Edits to a nanobody against a Methanomicrobiales plasmid stabilization system protein

Target sequence: MYKLIFSEEALKYLSQIPKKNLVHVKEVISLCLGEYLKKITRRCNKKLLKGSKKRTYRLHISMTHTAFYRIDDENKRVLIDDVMGINQAHSRYGLY

Starting nanobody: EVQLVESGGGLVQPGGSLRLSCAASGRTSGIIASAWYRQAPGKGRELVAGINGAGTTDYADSVKGRFTISRDNAKNTLYLQMNSLRPEDTAVYYCVAEVVVPLFGGPSLYVLEDYWGQGTLVTVSS

Predicted starting complex, target first:
């Protein structure tokens, strides 16, 4: 299993959402970026952002949140660069 | 690196009240959220109440209006005030903290870790 590593920006967001939402976000991240990191399932809405500077993926978490992440295979880590509300996420796709 | 110790559980009649406490020690500055979970016999753990760094609280539907989570930052202590207790509230109650831990070897890289107390038993019975 790859280790889940968070940026300061991702943690700032996670510290400010209700605990119930944090639990849900962590459950989806653990499932989709842990068990299903390299497997396809309908339970995980993941996409590689084409043309991204650092080969960045996004994970939709229900209809409420988006996580942006990279995969570091050499060190067996998932780098979670940002987490944000889904409406905010759409304006941020070009920045990756 | 964070230790959590619950207290205040016990036997109480239906309709009664209890106040649970959770004392935190160690590197408590990294805590970004705290919560109470409970586990009834033969069931999974469920989130009862949570509080984040901004002080925002949330509750399971089954306890809304009866339970109140609060925090005393000066004492590093989390509380759960439980009123109007029912037999279905019988469970082991756990204090949980989510803690940010910096990762050596890279700037601005962090792990998010959960720390759990050993639990305190609440029994609601006539």
């Amino acid at each position: 299993m790859y280790k889940l590593i968070f940026s300061e920006e991702a943690l700032k967001y996670l510290s400010q959402i209700p605990k119930k939402n944090l639990v849900h976000v962590k459950e989806v991240i653990s499932l989709c970026l842990g068990e299903y990191l390299k497997k396809i399932t309908r339970r995980c809405n993941k996409k590689l952002l084409k043309g991204s500077k650092k080969r960045t993926y996004r994970l939709h978490i229900s209809m409420t949140h988006t996580a942006f992440y990279r995969i570091d295979d050499e060190n067996k880590r998932v780098l979670i660069d940002d987490v944000m509300g889904i409406n905010q996420a759409h304006s941020r796709y070009g920045l990756y | 690196e964070v230790q959590l110790v619950e207290s205040g559980g016990g036997l109480v009649q239906p309709g009664g009240s209890l106040r649970l406490s959770c004392a935190a020690s160690g590197r408590t500055s990294g805590i970004i959220a705290s919560a109470w979970y409970r586990q009834a016999p033969g069931k999974g753990r469920e989130l009862v109440a949570g509080i984040n760094g901004a002080g925002t609280t949330d509750y399971a539907d089954s306890v809304k209006g009866r339970f109140t989570i609060s925090r005393d930052n000066a004492k590093n202590t989390l509380y759960l005030q439980m009123n109007s207790l029912r037999p279905e509230d019988t469970a082991v109650y756990y204090c949980v903290a989510e803690v940010v831990v910096p990762l050596f070897g890279g700037p601005s890289l962090y792990v998010l870790e959960d720390y759990w107390g050993q639990g305190t038993l609440v029994t609601v019975s006539s």

The site on this plasmid stabilization system protein includes a strand from Lys3 to Ser7, nearby Arg77, and a mostly helical stretch from Glu8 to Lys26, interrupted by a loop at Ile17 and Pro18. Numbering is sequential along each chain and follows no antibody scheme. All structures and binding effects here are computed, not measured. Each mutant is made from, and compared with, the incumbent, meaning the best design so far.

The first mutant changes alanine 33 to aspartate in CDR1 and glutamate 98 to glutamine in CDR3. Ala33 only grazes the target's Lys19 and Leu22, while Glu98 forms salt bridges with Lys19 and Lys26 and rests against Leu22. The pair is predicted to be very harmful, so the starting design stays. The model cannot place this mutant reliably. Neutralizing Glu98 may be costly beside the lysines, as may burying an aspartate near Leu22, but the effects cannot be separated.

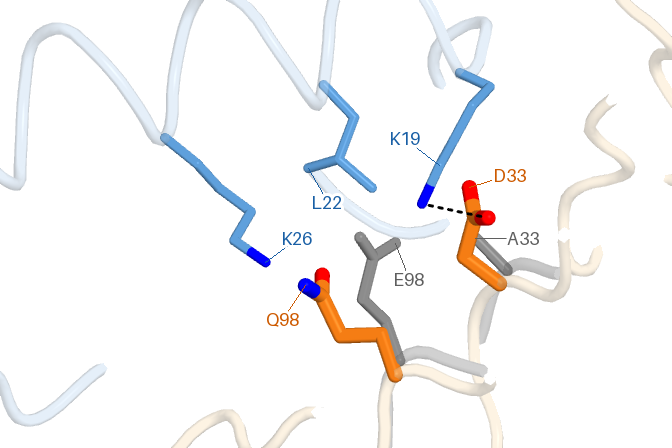
Glutamate 98 to glutamine and alanine 33 to aspartate, with old side chains gray, new ones orange, and target Lys19, Leu22 and Lys26 blue. Each close-up shows one of several predicted models, with close polar atoms joined by dashes; the discussion ignores those that don't recur across predictions.

Next come asparagine 52 to serine in CDR2 and glycine 106 to glutamate in CDR3. Asn52 hydrogen-bonds to the target backbone at Gln16 and Ile17, and Gly106 has no lasting contact. This mutant comes out ahead in the prediction and becomes the incumbent. Ser52 sits lightly against target residues Ser15 to Ile17, the binder's Ala54 gains a backbone hydrogen bond with Ser15, and Glu106 forms a salt bridge with target Arg77. The gain could come from the new charge pair, from a shorter side chain letting CDR2 settle, or from both.

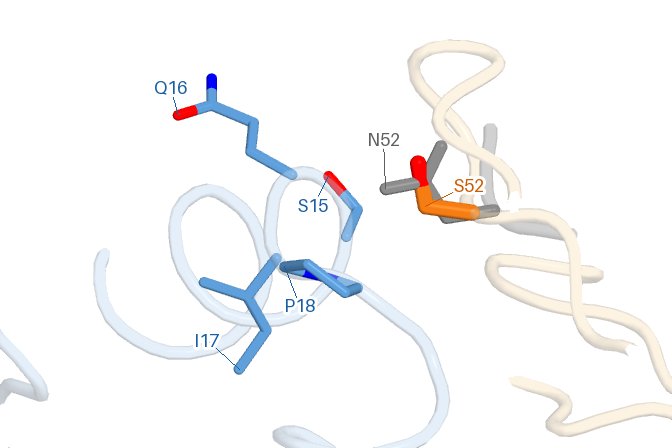
Asparagine 52 to serine, beside target Ser15, Gln16, Ile17 and Pro18.

Serine 34 to glutamine in CDR1 is paired with leucine 112 to tyrosine in CDR3. Ser34 brushes target Lys19, and Leu112 lies against Phe6 and Lys26. By the model, the result is much less likely to bind, and it is dropped. Gln34 holds no steady contact, Tyr112 reaches target Phe6, Leu11 and Lys26, and the binder's Val111 meets Lys3. These contacts do not explain the loss, although either larger side chain might strain the fit.

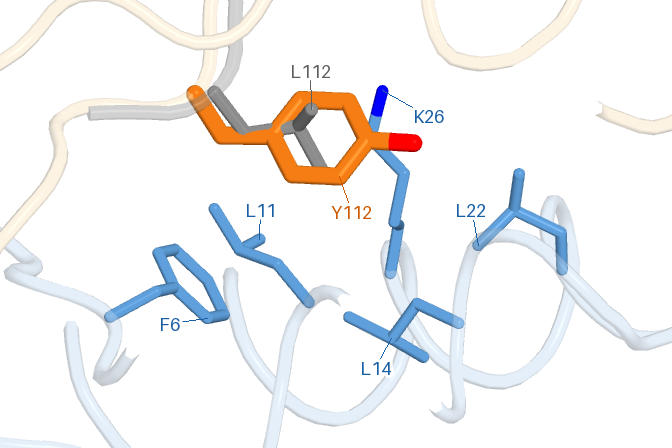
Leucine 112 to tyrosine, among target Phe6, Leu11, Leu14, Leu22 and Lys26.

Valine 100 to alanine shortens a CDR3 side chain that leans on target Leu11. The edit is expected to help and is carried forward. Ala100 still touches Leu11, the binder's Leu112 now reaches it too, and Ser52 gains a hydrogen bond to the backbone of target Ser15. Removing valine's branch next to the backbone may let the neighboring residues seat better.

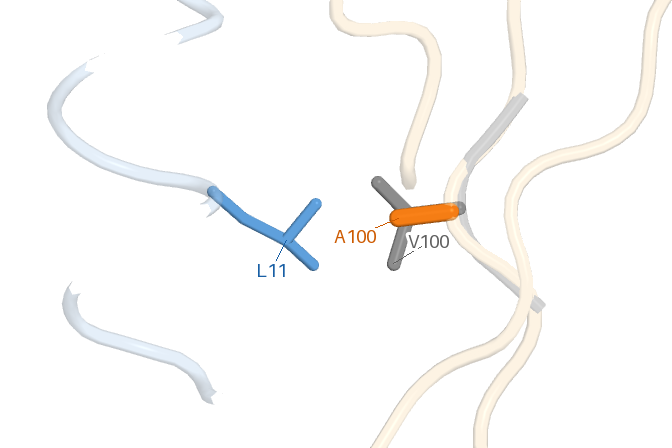
Valine 100 to alanine, next to target Leu11.

Another mutant combines serine 52 to glycine with glutamate 98 to aspartate. Ser52 bonds to the target's Ser15 backbone, and Glu98 pairs with Lys19 and Lys26 while lying against Leu22. The prediction hardly moves, and the incumbent stays. Asp98 keeps the salt bridges and the Leu22 contact, suggesting that a shorter acid can do the job. Gly52 only skims Ser15. Elsewhere, the binder's Thr56 gains a hydrogen bond to the Gln16 backbone, while its Asp114 loses a salt bridge with Lys26.

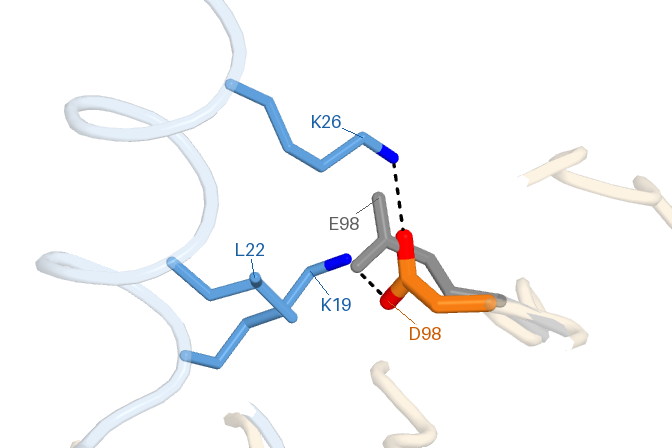
Glutamate 98 to aspartate, with target Lys19, Leu22 and Lys26.

Glycine 50 to tyrosine in CDR2 comes with leucine 109 to isoleucine in CDR3. Gly50 is just within reach of target Lys19, and Leu109 rests on Ile5. Together the edits are expected to hurt badly, and neither is kept. There is no dependable model of the complex to inspect. A ring crowding the space by Lys19 seems a likelier cause than the exchange of similar hydrophobic residues, but neither edit is tested alone.

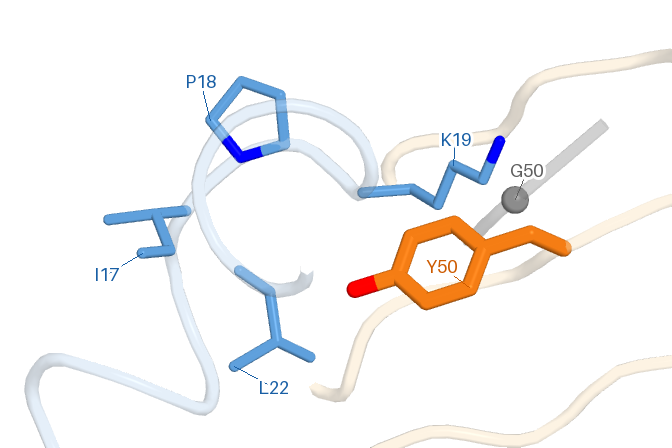
Glycine 50 to tyrosine, near target Ile17, Pro18, Lys19 and Leu22.

Within CDR2, isoleucine 51 to threonine accompanies threonine 56 to asparagine. Ile51 has only glancing contact with target Lys19, and Thr56 sits against Pro18. The edits are predicted to be harmless but no improvement, so they are left out. Thr51 remains marginal, while Asn56 trades the Pro18 contact for a hydrogen bond to the target's Gln16 backbone, perhaps an even exchange.

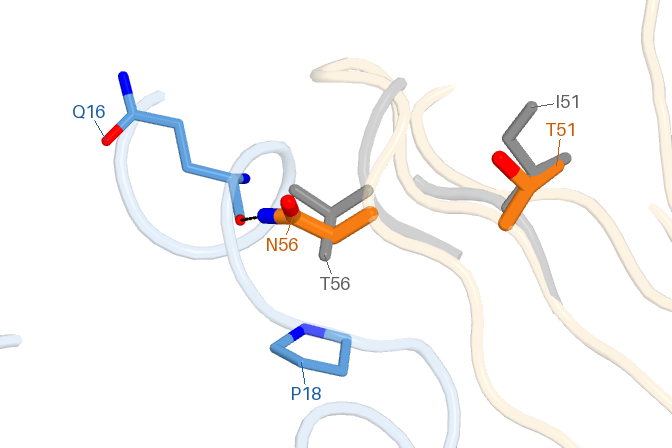
Threonine 56 to asparagine and isoleucine 51 to threonine, with target Gln16 and Pro18.

Alanine 100 to lysine returns to the CDR3 position facing target Leu11. It comes out level in the prediction, and alanine stays. Lys100 keeps the Leu11 contact, presumably through its hydrocarbon stem, though the binder's Ser52 loses its bond to Ser15. Since a long residue does about as well as a short one, valine's drawback is more plausibly its branching than its size.

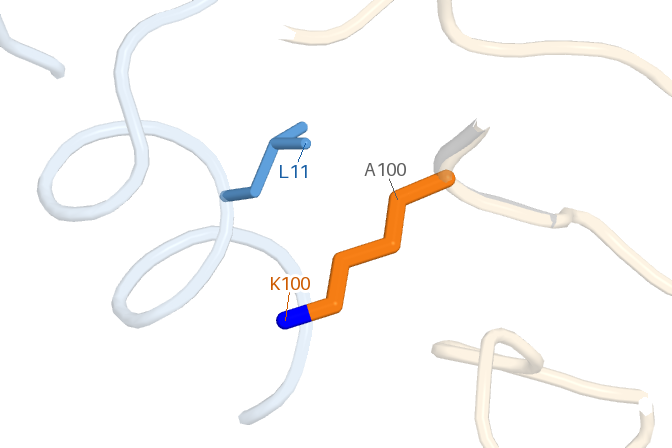
Alanine 100 to lysine, beside target Leu11.

Aspartate 58 to alanine alters a CDR2 residue that lies against target Pro18 and Lys19 and hydrogen-bonds to the backbone of Lys19 and Lys20. The mutant falls far behind in the prediction and is discarded. Ala58 makes no persistent contact, and the bond from binder Ser52 to Ser15 also goes. Backbone NH groups at the start of a helix lack partners within it, so a carboxylate probably suits this spot by capping them, which a methyl group cannot do.

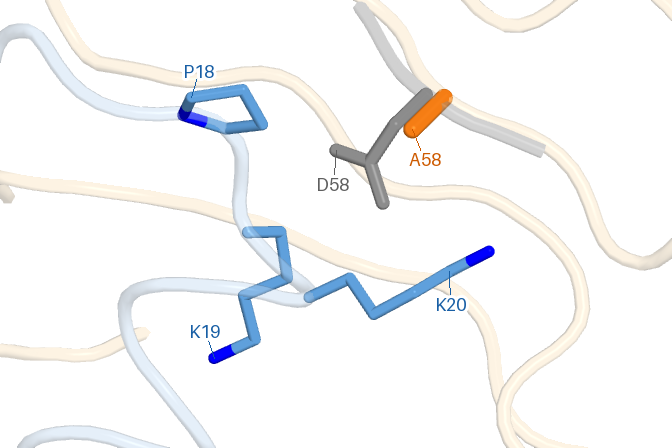
Aspartate 58 to alanine, by target Pro18, Lys19 and Lys20.

Glycine 50 to tryptophan and alanine 100 to tryptophan are made together, at positions that skim target Lys19 and contact Leu11, respectively. The model finds this mutant far less likely to bind, and the incumbent stands. No trustworthy bound arrangement emerges. Either indole could clash, but the similar result with Tyr50 points toward a shortage of room at position 50.

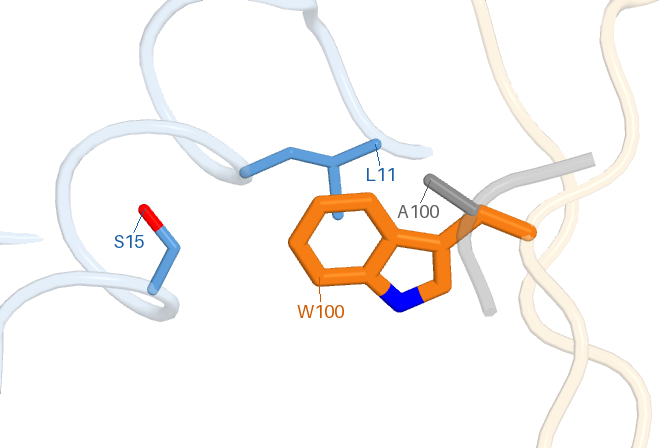
Alanine 100 to tryptophan, with target Leu11 and Ser15.

In CDR3, leucine 103 to isoleucine is combined with aspartate 114 to proline. Leu103 touches target Ile5, and Asp114 forms a salt bridge with Lys26. The pair is expected neither to help nor to hurt and is not adopted. Ile103 still meets Ile5, while Pro114 scarcely reaches Lys26. The binder also loses Ser52's bond to Ser15 and Ala100's contact with Leu11. The Asp114 salt bridge looks dispensable, possibly because Glu98 also pairs with that lysine.

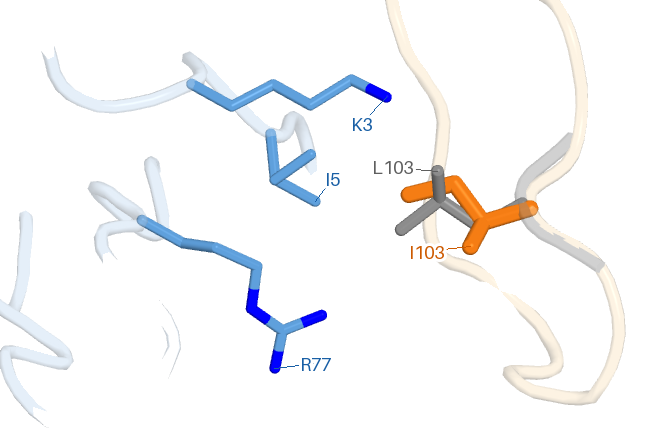
Leucine 103 to isoleucine, near target Lys3, Ile5 and Arg77.

Valine 111 to glutamate changes a CDR3 residue loosely in touch with target Lys3, Leu4 and Ile5. Predicted binding is about the same, so valine remains. Glu111 lies against Ile5 without forming a salt bridge to Lys3, and binder Ser52 loses its bond to Ser15. The position is probably exposed enough to accept a charge without profiting from it.

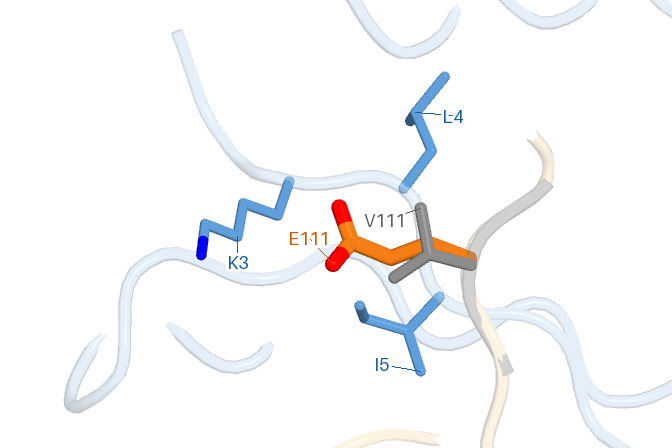
Valine 111 to glutamate, alongside target Lys3, Leu4 and Ile5.

Threonine 56 to isoleucine is tried with valine 111 to threonine. Thr56 rests on target Pro18, and Val111 grazes the strand from Lys3 to Ile5. The mutant roughly ties with the incumbent in the prediction and does not replace it. Ile56 keeps the Pro18 contact, and Thr111 leans on Lys3. The binder's Ile32 picks up Leu14, while its Ser52 loses the Ser15 bond and its Leu112 leaves Leu11. Both edited positions appear to accept polar and nonpolar residues.

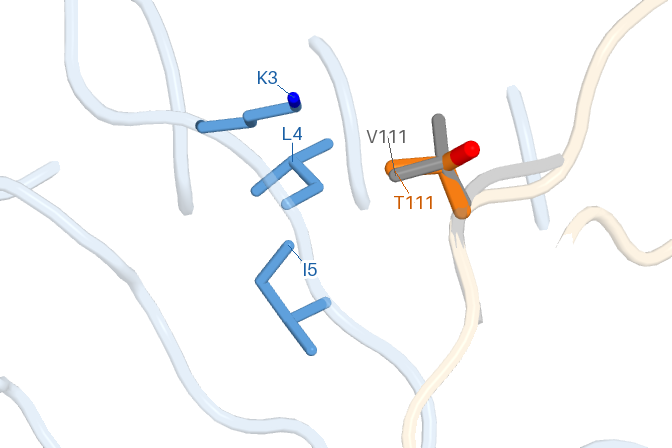
Valine 111 to threonine, with target Lys3, Leu4 and Ile5.

Alanine 54 to glycine in CDR2 goes with serine 108 to glycine in CDR3. Ala54 bonds backbone to backbone with target Ser15 and touches Gln16, and Ser108 makes the same kind of bond with Glu8. The edits are predicted to be harmless, with no gain to carry forward. Both glycines keep those bonds, and binder Ser52 now contacts Gln16. The side chains probably matter little because the main chain does the bonding.

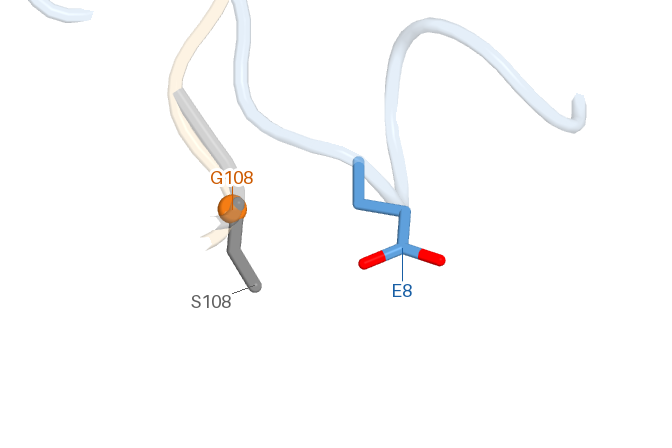
Serine 108 to glycine, next to target Glu8.

Glycine 53 to proline in CDR2 is joined by glutamate 98 to arginine. Gly53 shares a backbone hydrogen bond with target Ser15, and Glu98 bridges Lys19 and Lys26. This combination is predicted to be severely harmful and is set aside. The model gives no reliable placement for it. Arginine would put positive charge between the lysines, while proline removes a backbone NH and restricts the turn, so either could be responsible.

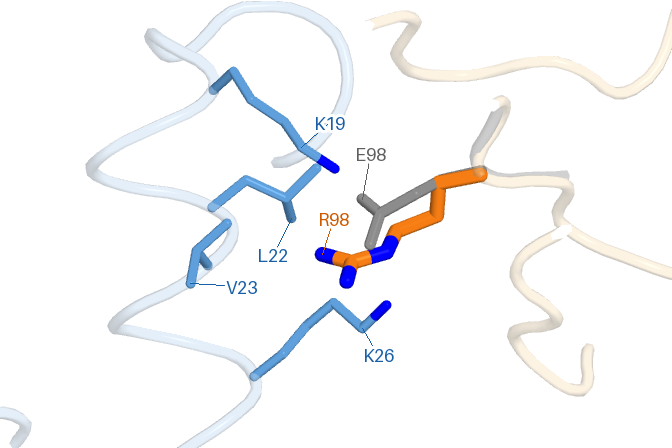
Glutamate 98 to arginine, laid onto the incumbent's pose, with target Lys19, Leu22, Val23 and Lys26.

Leucine 109 to serine and tyrosine 110 to valine change neighbors in CDR3. Leu109 contacts target Ile5, while Tyr110 lies against Glu8 and Leu11 and bonds backbone to backbone with Phe6. By the model, the mutant is about as likely to bind as the incumbent, which is retained. Ser109 still touches Ile5 and adds a hydrogen bond to Arg77, and Val110 keeps the Phe6 bond and the Leu11 contact. The binder's Leu103 shifts from Ile5 to Lys3, its Ser108 loses the Glu8 bond, and its Ser52 meets Gln16. The preserved pairing with Phe6 and the new polar contact may offset the losses.

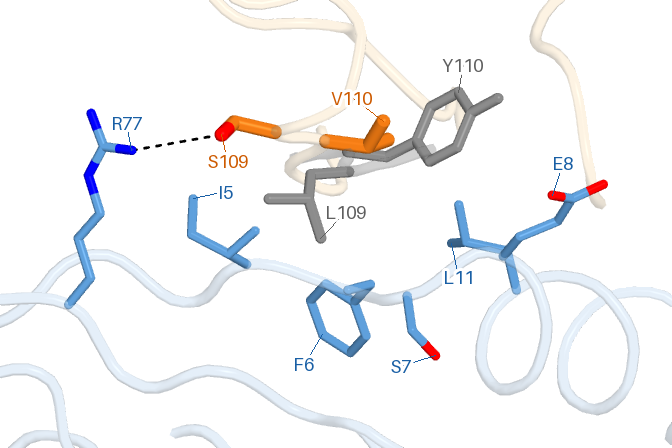
Tyrosine 110 to valine and leucine 109 to serine, with target Ile5, Phe6, Glu8, Leu11 and Arg77.

The best design of the series carries asparagine 52 to serine, valine 100 to alanine and glycine 106 to glutamate. It comes out far ahead of the start in the prediction, and its interface is modelled with confidence.

Final nanobody: EVQLVESGGGLVQPGGSLRLSCAASGRTSGIIASAWYRQAPGKGRELVAGISGAGTTDYADSVKGRFTISRDNAKNTLYLQMNSLRPEDTAVYYCVAEVAVPLFGEPSLYVLEDYWGQGTLVTVSS

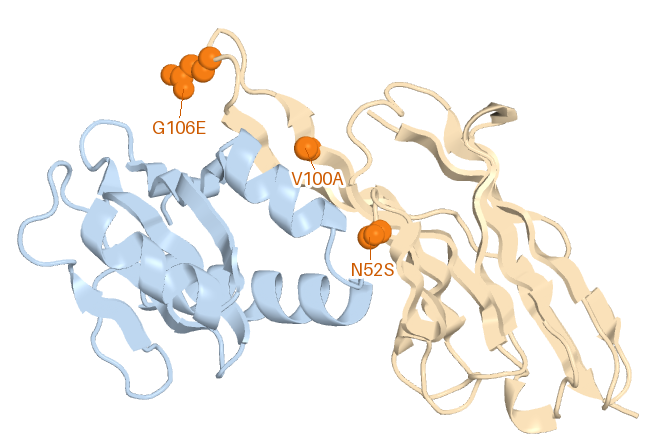
The whole final complex, with the target pale blue, the binder pale orange, and side chains that differ from the start as orange spheres.

Against this target, the predictions favor acidic residues facing the stretch from Lys19 to Lys26. The clearest case is the binder's Asp58, which bonds to the backbone of Lys19 and Lys20. Position 98 pairs with Lys19 and Lys26 as either glutamate or aspartate. Glu106, facing target Arg77, is favored together with a small residue at 52, though their shares are unresolved. Around target Leu11, the predictions prefer an unbranched residue at 100, alanine or lysine, with Leu112 alongside. Backbone bonds from binder positions 53 and 54 to Ser15, and from 110 to Phe6, complete the modelled interface, and side chains at 54, 56, 108 to 111 and 114 have some latitude.

The predictions argue against trimming Asp58 to alanine. With less certainty, because the edits come in pairs, they also argue against neutral or positive residues at 98 and aromatic rings at 50. Asp33, Gln34, Pro53, Trp100, Ile109 and Tyr112 appear only in double mutants predicted to bind much worse, so they deserve caution without individual blame.